The target is a DUF167 domain-containing protein from unclassified Candidatus Aminicenantes, possibly a single domain of it: MARMLAVKAQPRSKSPGVEELGPDRFRVRVRAAPEKGKANAEIAERLAAHLGVSPSRLSLVRGAASSRKLFRLET

Our starting binder is a nanobody of 122 residues: QVQLQESGGGSVQPGGSLTLSCAASGYTSSIYLMGWFRQAPGKENEGVAAIYIEWGVTTYADSVKGRFTISRDNAKDTVYLRMNSLKPEDTAIYYCASRYPVYSSGREPTYWGQGTQVTVSS

The predicted pose of the binder on its target:
């Protein structure tokens, strides 16, 4: 089955980073504003770096305009 | 905390259909993931299908894609597994499972139903 990653986003953070909240659940703090595109791109980059994978293996499947997001991790 | 009750199992011929139900009760408002696993005799549990409750996103094992459909009735806290084009290799005990978030560190618990038998044979 495809692996999904649940993210609670925190935009406009002065302390960007990734916190694990549980299996495949994360809080991701980003510098970017919450507006479409920029925060989501930074979230994907930081989450990929935390997981040790290429950002191209992550796709945002739900929650583009929400603080609660779902990403798919391609195998 | 959460109780899961499966129903809908039984015996069918190859090519037949069954629909399984899983009703959740108790503290259900925080469940974020519900799904189905199966265990055939002498085999490990395998994931069959799952639904991420908040977003309605579904996932399937490759072996059941195109034949099985998971769906949810939010008003009843119930998920369904519609199984079409059943094969003898689908014979197994099917377990409903759910997971809900824990905001402290540690593993998020998975709750299991008691299982329902599905038998596909001539």
């Amino acid at each position: 089955m495809a692996r999904m990653l649940a993210v609670k986003a925190q935009p406009r953070s002065k302390s960007p980073g990734v916190e694990e909240l549980g299996p495949d659940r994360f809080r991701v703090r980003v510098r970017a504003a919450p507006e479409k595109g920029k925060a989501n791109a930074e979230i994907a980059e930081r989450l990929a770096a935390h997981l040790g994978v290429s950002p191209s293996r992550l796709s945002l499947v739900r929650g583009a305009a929400s603080s609660r997001k779902l990403f798919r991790l391609e195998t | 905390q959460v109780q899961l009750q499966e129903s809908g199992g039984g015996s069918v011929q190859p090519g037949g259909s069954l629909t399984l139900s899983c009703a959740a009760s108790g503290y259900t408002s925080s469940i974020y993931l519900m799904g189905w696993f199966r265990q055939a005799p002498g085999k490990e549990n395998e994931g069959v299908a799952a639904i991420y409750i908040e977003w309605g996103v579904t996932t399937y094992a490759d072996s059941v894609k195109g034949r099985f459909t998971i769906s949810r009735d939010n008003a009843k806290d119930t998920v369904y597994l519609r199984m079409n084009s059943l094969k003898p290799e689908d014979t197994a005990i099917y377990y409903c499972a759910s997971r809900y978030p824990v905001y402290s560190s540690g593993r998020e618990p998975t709750y299991w139903g008691q299982g329902t038998q599905v038998t596909v044979s001539s």

We number residues sequentially along each chain, with no antibody scheme. The site is a patch of strands and neighbouring loops. The binder's CDR2 covers the target's Met4, Arg62, Arg68, Lys69 and Leu70, while CDR1 and CDR3 meet the target's Arg25. Every structure and binding effect you'll hear about is computed rather than measured.

We begin with alanine in place of both Glu54 and Gly106 in the binder. According to the structural model, this sharply decreases binding. Glu54 had a salt bridge with the target's Arg68, Gly106 had no steady contact, and the variant cannot be placed reliably. Losing the charge pair is a plausible cause, though the mutations aren't separated.

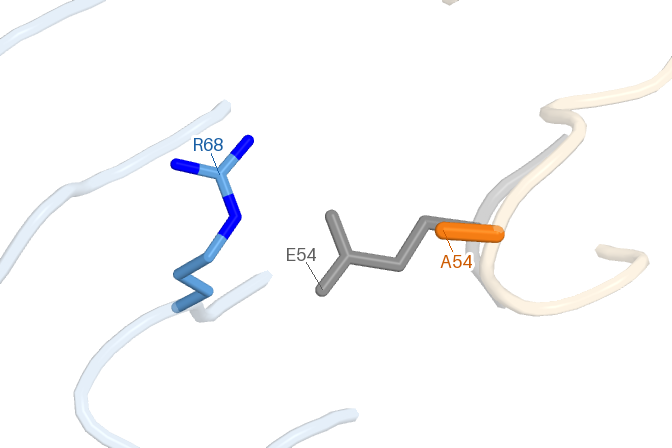
Alanine in place of Glu54, laid onto the earlier pose near Arg68, with the old side chain gray, the new one orange and target residues blue. Here and below, any dashes link polar atoms that lie close in one sampled model; the text follows the consensus of the predictions, so the two can differ.

Phenylalanine in place of Tyr52, with aspartate in place of Glu54, is predicted to weaken binding greatly. Tyr52 lay against the target's Met4 and Leu70; now no dependable pose emerges. One mutation removes a hydroxyl and the other shortens the acid reaching for the target's Arg68, so either could matter.

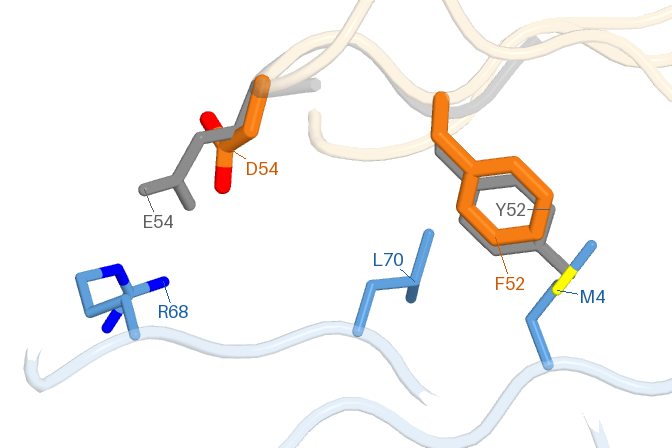
Phenylalanine in place of Tyr52 and aspartate in place of Glu54, laid onto the earlier pose beside the target's Met4, Arg68 and Leu70.

The likely effect of tryptophan in place of Tyr32, in CDR1, is that modelled binding gets stronger. Tyrosine rested against the target's Arg25. Tryptophan keeps that contact and also reaches the target's Ala6, so its broader ring probably covers more surface. This becomes the best design so far.

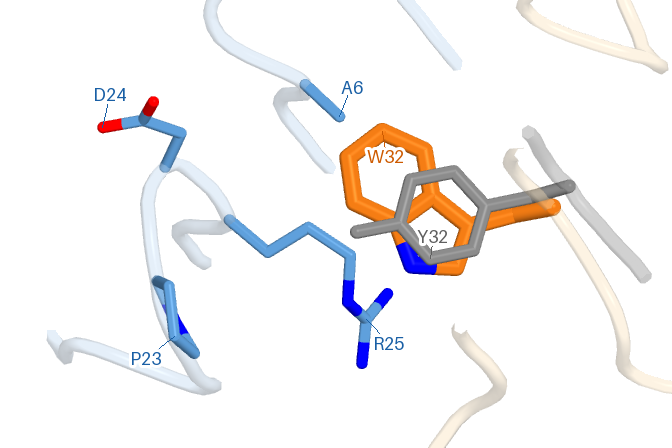
Tryptophan in place of Tyr32, with the target's Ala6, Pro23, Asp24 and Arg25.

Here's the takeaway for tyrosine in place of Trp32, with valine in place of Pro101 in CDR3: predicted binding deteriorates. The contact with the target's Ala6 disappears, and valine only grazes the target's Arg25, where proline sat snugly. Given what we just saw, the smaller ring is a reasonable suspect. We keep tryptophan.

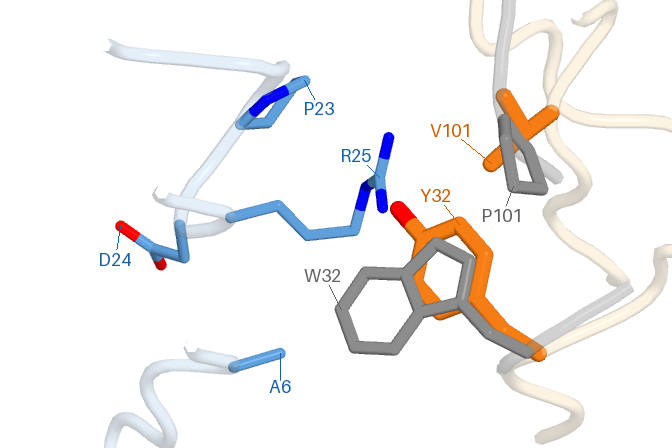
Tyrosine in place of Trp32 and valine in place of Pro101, with the target's Ala6, Pro23, Asp24 and Arg25.

According to the model, valine in place of Pro101, with aspartate in place of Glu108, increases binding. This time valine sits against the target's Arg25. Aspartate keeps the salt bridge to that arginine, contacts the target's Gly22 and forms a backbone-to-backbone hydrogen bond with its Leu21. The binder's Arg107 also gains a salt bridge to the target's Glu20. Perhaps the shorter acid draws CDR3 closer, but credit belongs to the pair, and we carry both forward.

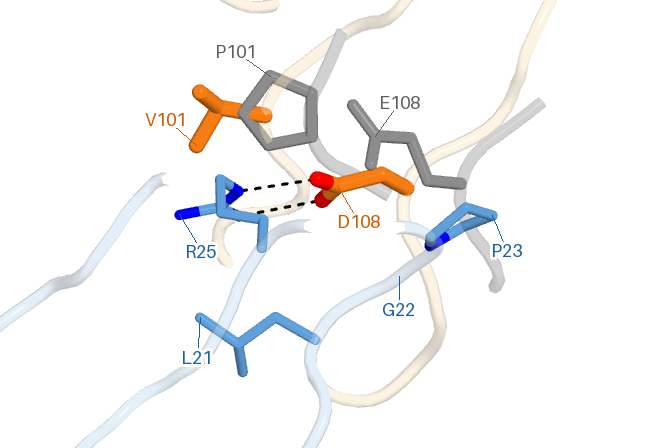
Aspartate in place of Glu108 and valine in place of Pro101, with the target's Leu21, Gly22, Pro23 and Arg25.

Isoleucine in place of Trp32, with serine in place of Arg107, weakens predicted binding. Isoleucine misses the target's Ala6 and only brushes its Arg25, while serine gives up the salt bridge to its Glu20. The binder's Arg99 and Asp108 also lose their hydrogen bonds to the target's backbone. Both CDR1 and CDR3 seem to loosen.

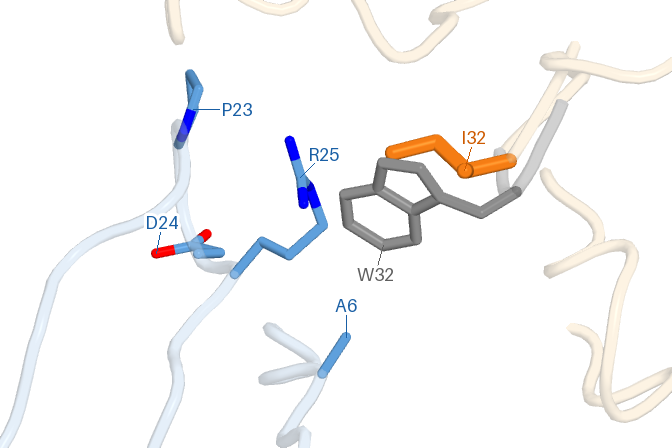
Isoleucine in place of Trp32, with the target's Ala6, Pro23, Asp24 and Arg25.

The expected effect of isoleucine in place of Asp108 is that binding gets much weaker. Isoleucine still lies against the target's Gly22 and Arg25 and adds Pro23, but the salt bridge and the hydrogen bond to Leu21 vanish. The binder's Trp55 and Arg99 lose hydrogen bonds too. Apparently, hydrophobic contact can't replace an acid beside this arginine.

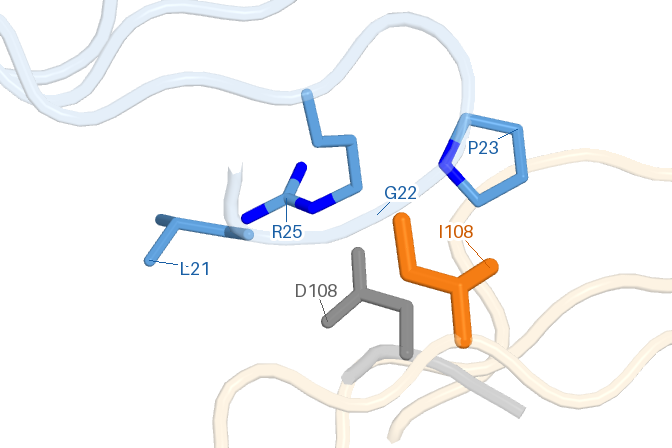
Isoleucine in place of Asp108, with the target's Leu21, Gly22, Pro23 and Arg25.

Here's the takeaway for arginine in place of Trp32, with alanine in place of Trp55: computed binding deteriorates badly. Trp55 touched the target's Ala6, Arg62, Arg68, Lys69 and Leu70, and hydrogen-bonded to the Arg68 backbone. Now the model finds no convincing arrangement. Removing that ring could explain it, as could putting a positive charge beside the target's Arg25.

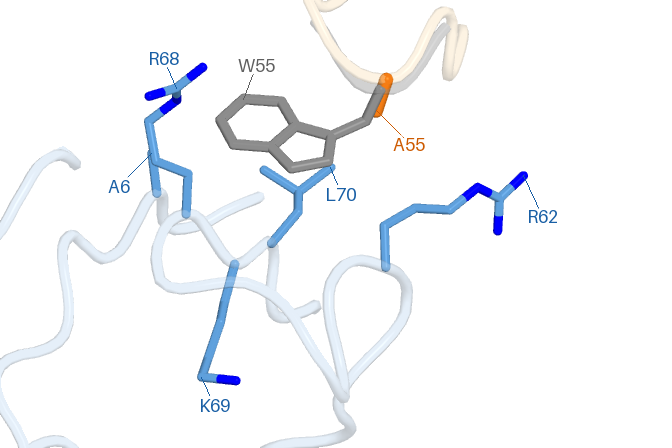
Alanine in place of Trp55, laid onto the earlier pose among the target's Ala6, Arg62, Arg68, Lys69 and Leu70.

According to the model, methionine in place of Arg99, with tryptophan in place of Val102, sharply decreases binding. Arg99 leaned on the target's Pro23 and hydrogen-bonded to its backbone, while Val102 just skimmed the target's Arg25. The variant's position is uncertain. Methionine lacks arginine's polar tip, and tryptophan may crowd CDR3, but we can't divide the blame.

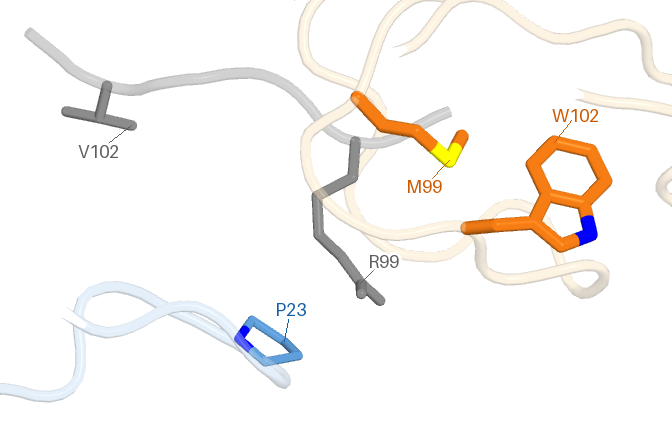
Methionine in place of Arg99 and tryptophan in place of Val102, with the target's Pro23.

Phenylalanine in place of Tyr52, on its own, is predicted to weaken binding greatly. Yet the ring still meets the target's Met4 and Leu70, so the contacts don't explain the drop. We can infer that the hydroxyl matters, without knowing what it does.

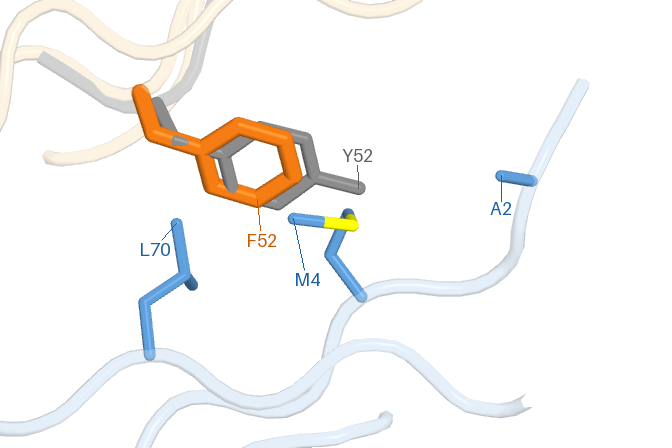
Phenylalanine in place of Tyr52, with the target's Ala2, Met4 and Leu70.

The likely effect of phenylalanine in place of Tyr52, with tyrosine in place of Arg99, is that modelled binding gets far weaker. These positions held the target's Met4, Leu70 and Pro23, and now there is no trustworthy pose. Phenylalanine was already costly alone, so this says little about position 99.

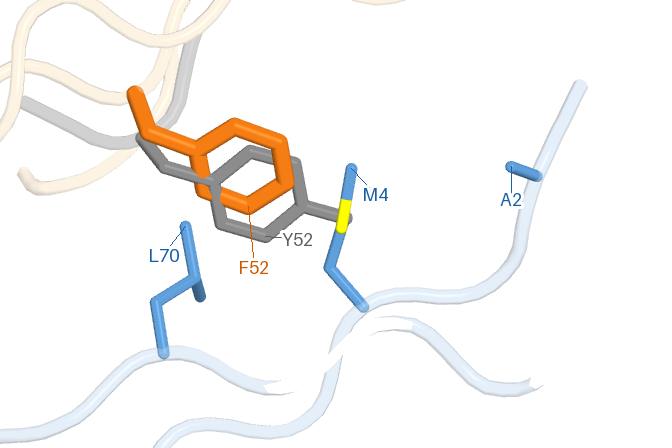
Phenylalanine in place of Tyr52, shown beside the target's Ala2, Met4 and Leu70.

Here's the takeaway for aspartate in place of Val101: predicted binding holds about steady. Valine's packing against the target's Arg25 gives way to salt bridges with that residue and Lys8. Meanwhile, the binder's Arg107 loses the target's Glu20, and Asp108 loses its contact with the target's Gly22. Gains and losses may cancel, and valine stays.

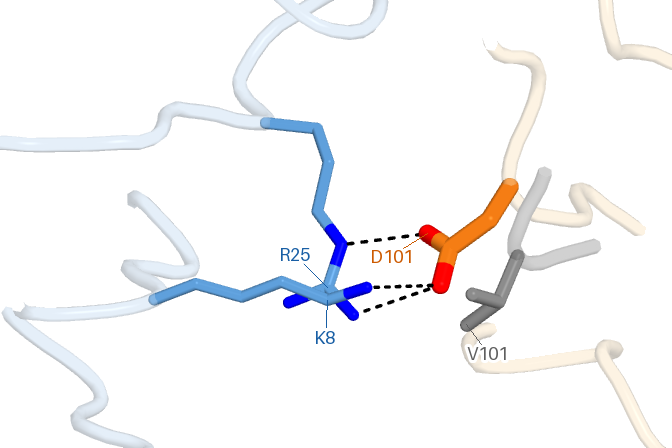
Aspartate in place of Val101, with the target's Lys8 and Arg25.

According to the model, phenylalanine in place of Arg99 greatly decreases binding. Arginine had both packing and a hydrogen bond at the target's Pro23; with phenylalanine, the binder finds no clear seat. This mutation stands alone, and suggests that the position needs arginine's charge or polar reach.

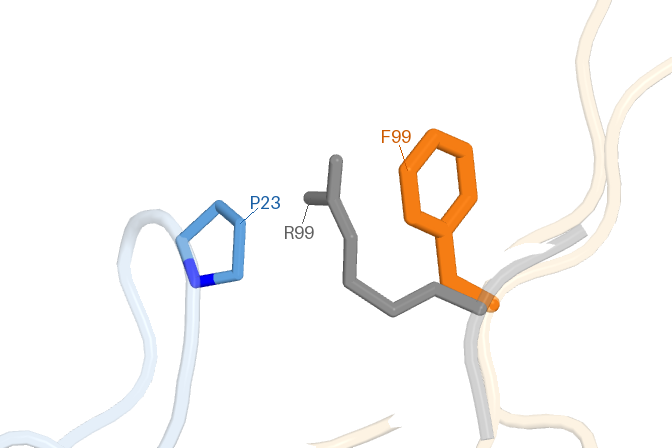
Phenylalanine in place of Arg99, with the target's Pro23.

Glycine in place of Ala50, with asparagine in place of Gly106, weakens computed binding. Position 50 grazes the target's Met1 either way, and position 106 adds only a faint touch of the target's Gly22 to that of Leu21. But the binder's Arg99 and Asp108 lose their hydrogen bonds, and Arg107 its salt bridge. CDR3 may have shifted, though neither mutation is isolated.

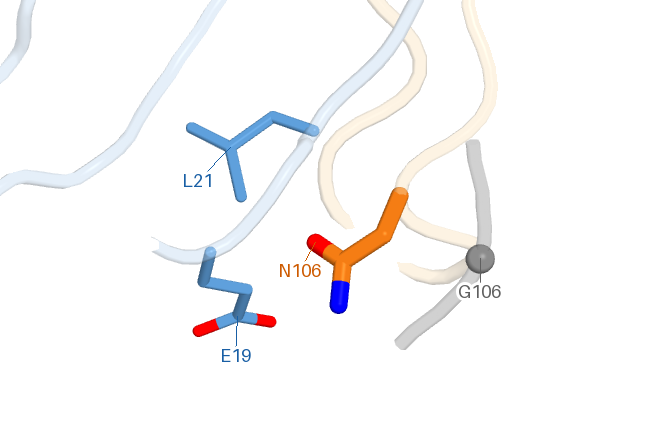
Asparagine in place of Gly106, with the target's Glu19 and Leu21.

The expected effect of tyrosine in place of Arg99, with phenylalanine in place of Arg107, is that binding gets much weaker. The arginines engaged the target's Pro23 and Glu20, respectively, whereas neither ring keeps a steady contact. The binder's Asp108 also loses its hold on the target's Leu21 and Arg25. Aromatic rings appear poorly suited to these polar jobs.

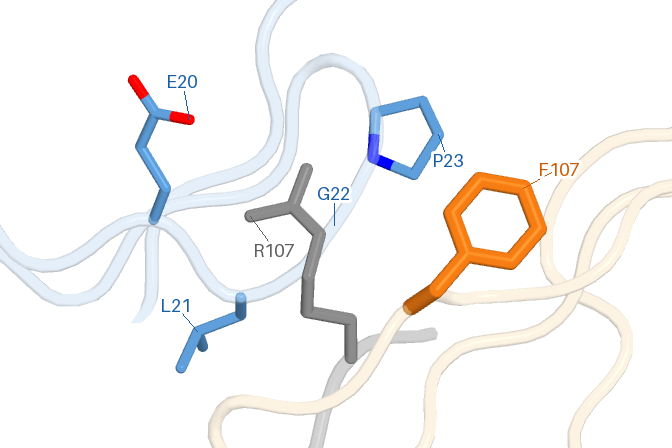
Phenylalanine in place of Arg107, with the target's Glu20, Leu21, Gly22 and Pro23.

Here's the takeaway for valine in place of Leu33, with serine in place of Tyr100: predicted binding improves. Neither position steadily touches the target, before or after. Elsewhere, the binder's Arg99 trades its hydrogen bond for a salt bridge with the target's Asp24, Trp32 reaches that same aspartate, and Pro109 meets the target's Pro23. The binder's Arg107 loses its salt bridge, and Trp55 its packing against the target's Arg68. The smaller side chains may let the loops resettle, and we keep both.

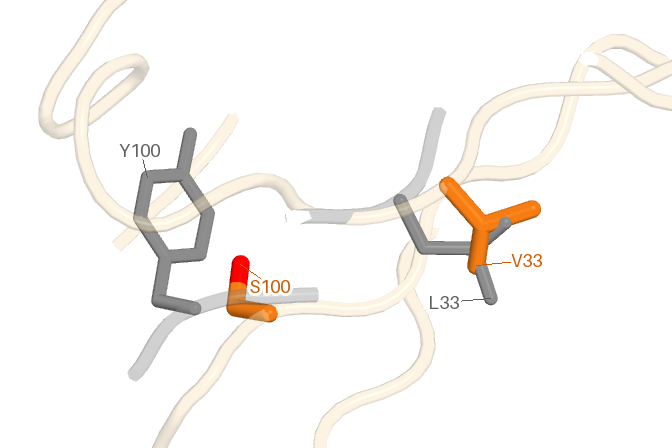
Valine in place of Leu33 and serine in place of Tyr100, with no target residue close enough to draw.

That gives us the best design overall, with Trp32, Val33, Ser100, Val101 and Asp108. Its interface is confidently modelled, and it is predicted to bind far better than the start: QVQLQESGGGSVQPGGSLTLSCAASGYTSSIWVMGWFRQAPGKENEGVAAIYIEWGVTTYADSVKGRFTISRDNAKDTVYLRMNSLKPEDTAIYYCASRSVVYSSGRDPTYWGQGTQVTVSS

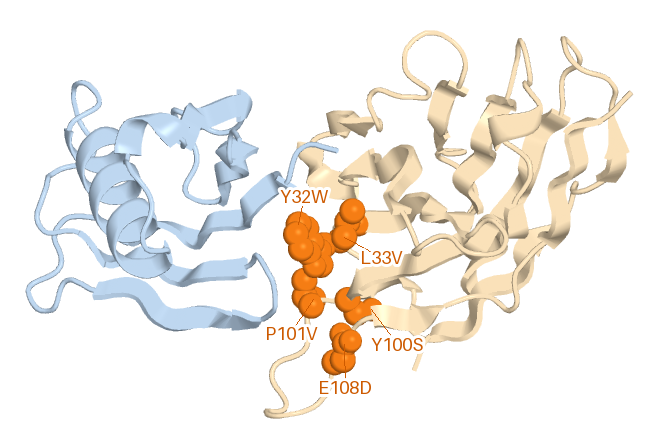
The whole final complex, with the target pale blue, the binder pale orange and side chains that differ from the start as orange spheres.

So what does this target want? In the binder's CDR2, the predictions favor Tyr52, hydroxyl included, against the target's Met4 and Leu70, with Val57 and Thr59 alongside. They also favor keeping the broad ring of Trp55 by the target's Arg62, Lys69 and Leu70, and the long acid Glu54 at its Arg68, although those two were only changed alongside other mutations. In CDR1, they favor tryptophan at 32, spanning the target's Ala6, Asp24 and Arg25.

In CDR3, they favor arginine at 99, facing the target's Pro23 and Asp24, and aspartate over isoleucine at 108, although that acid isn't among the final design's main contacts. Position 101 accepts valine or aspartate beside the target's Arg25, and smaller residues at 33 and 100 help as a pair. Above all, the predictions argue against trading polar groups for purely hydrophobic ones at 52, 99 and 108.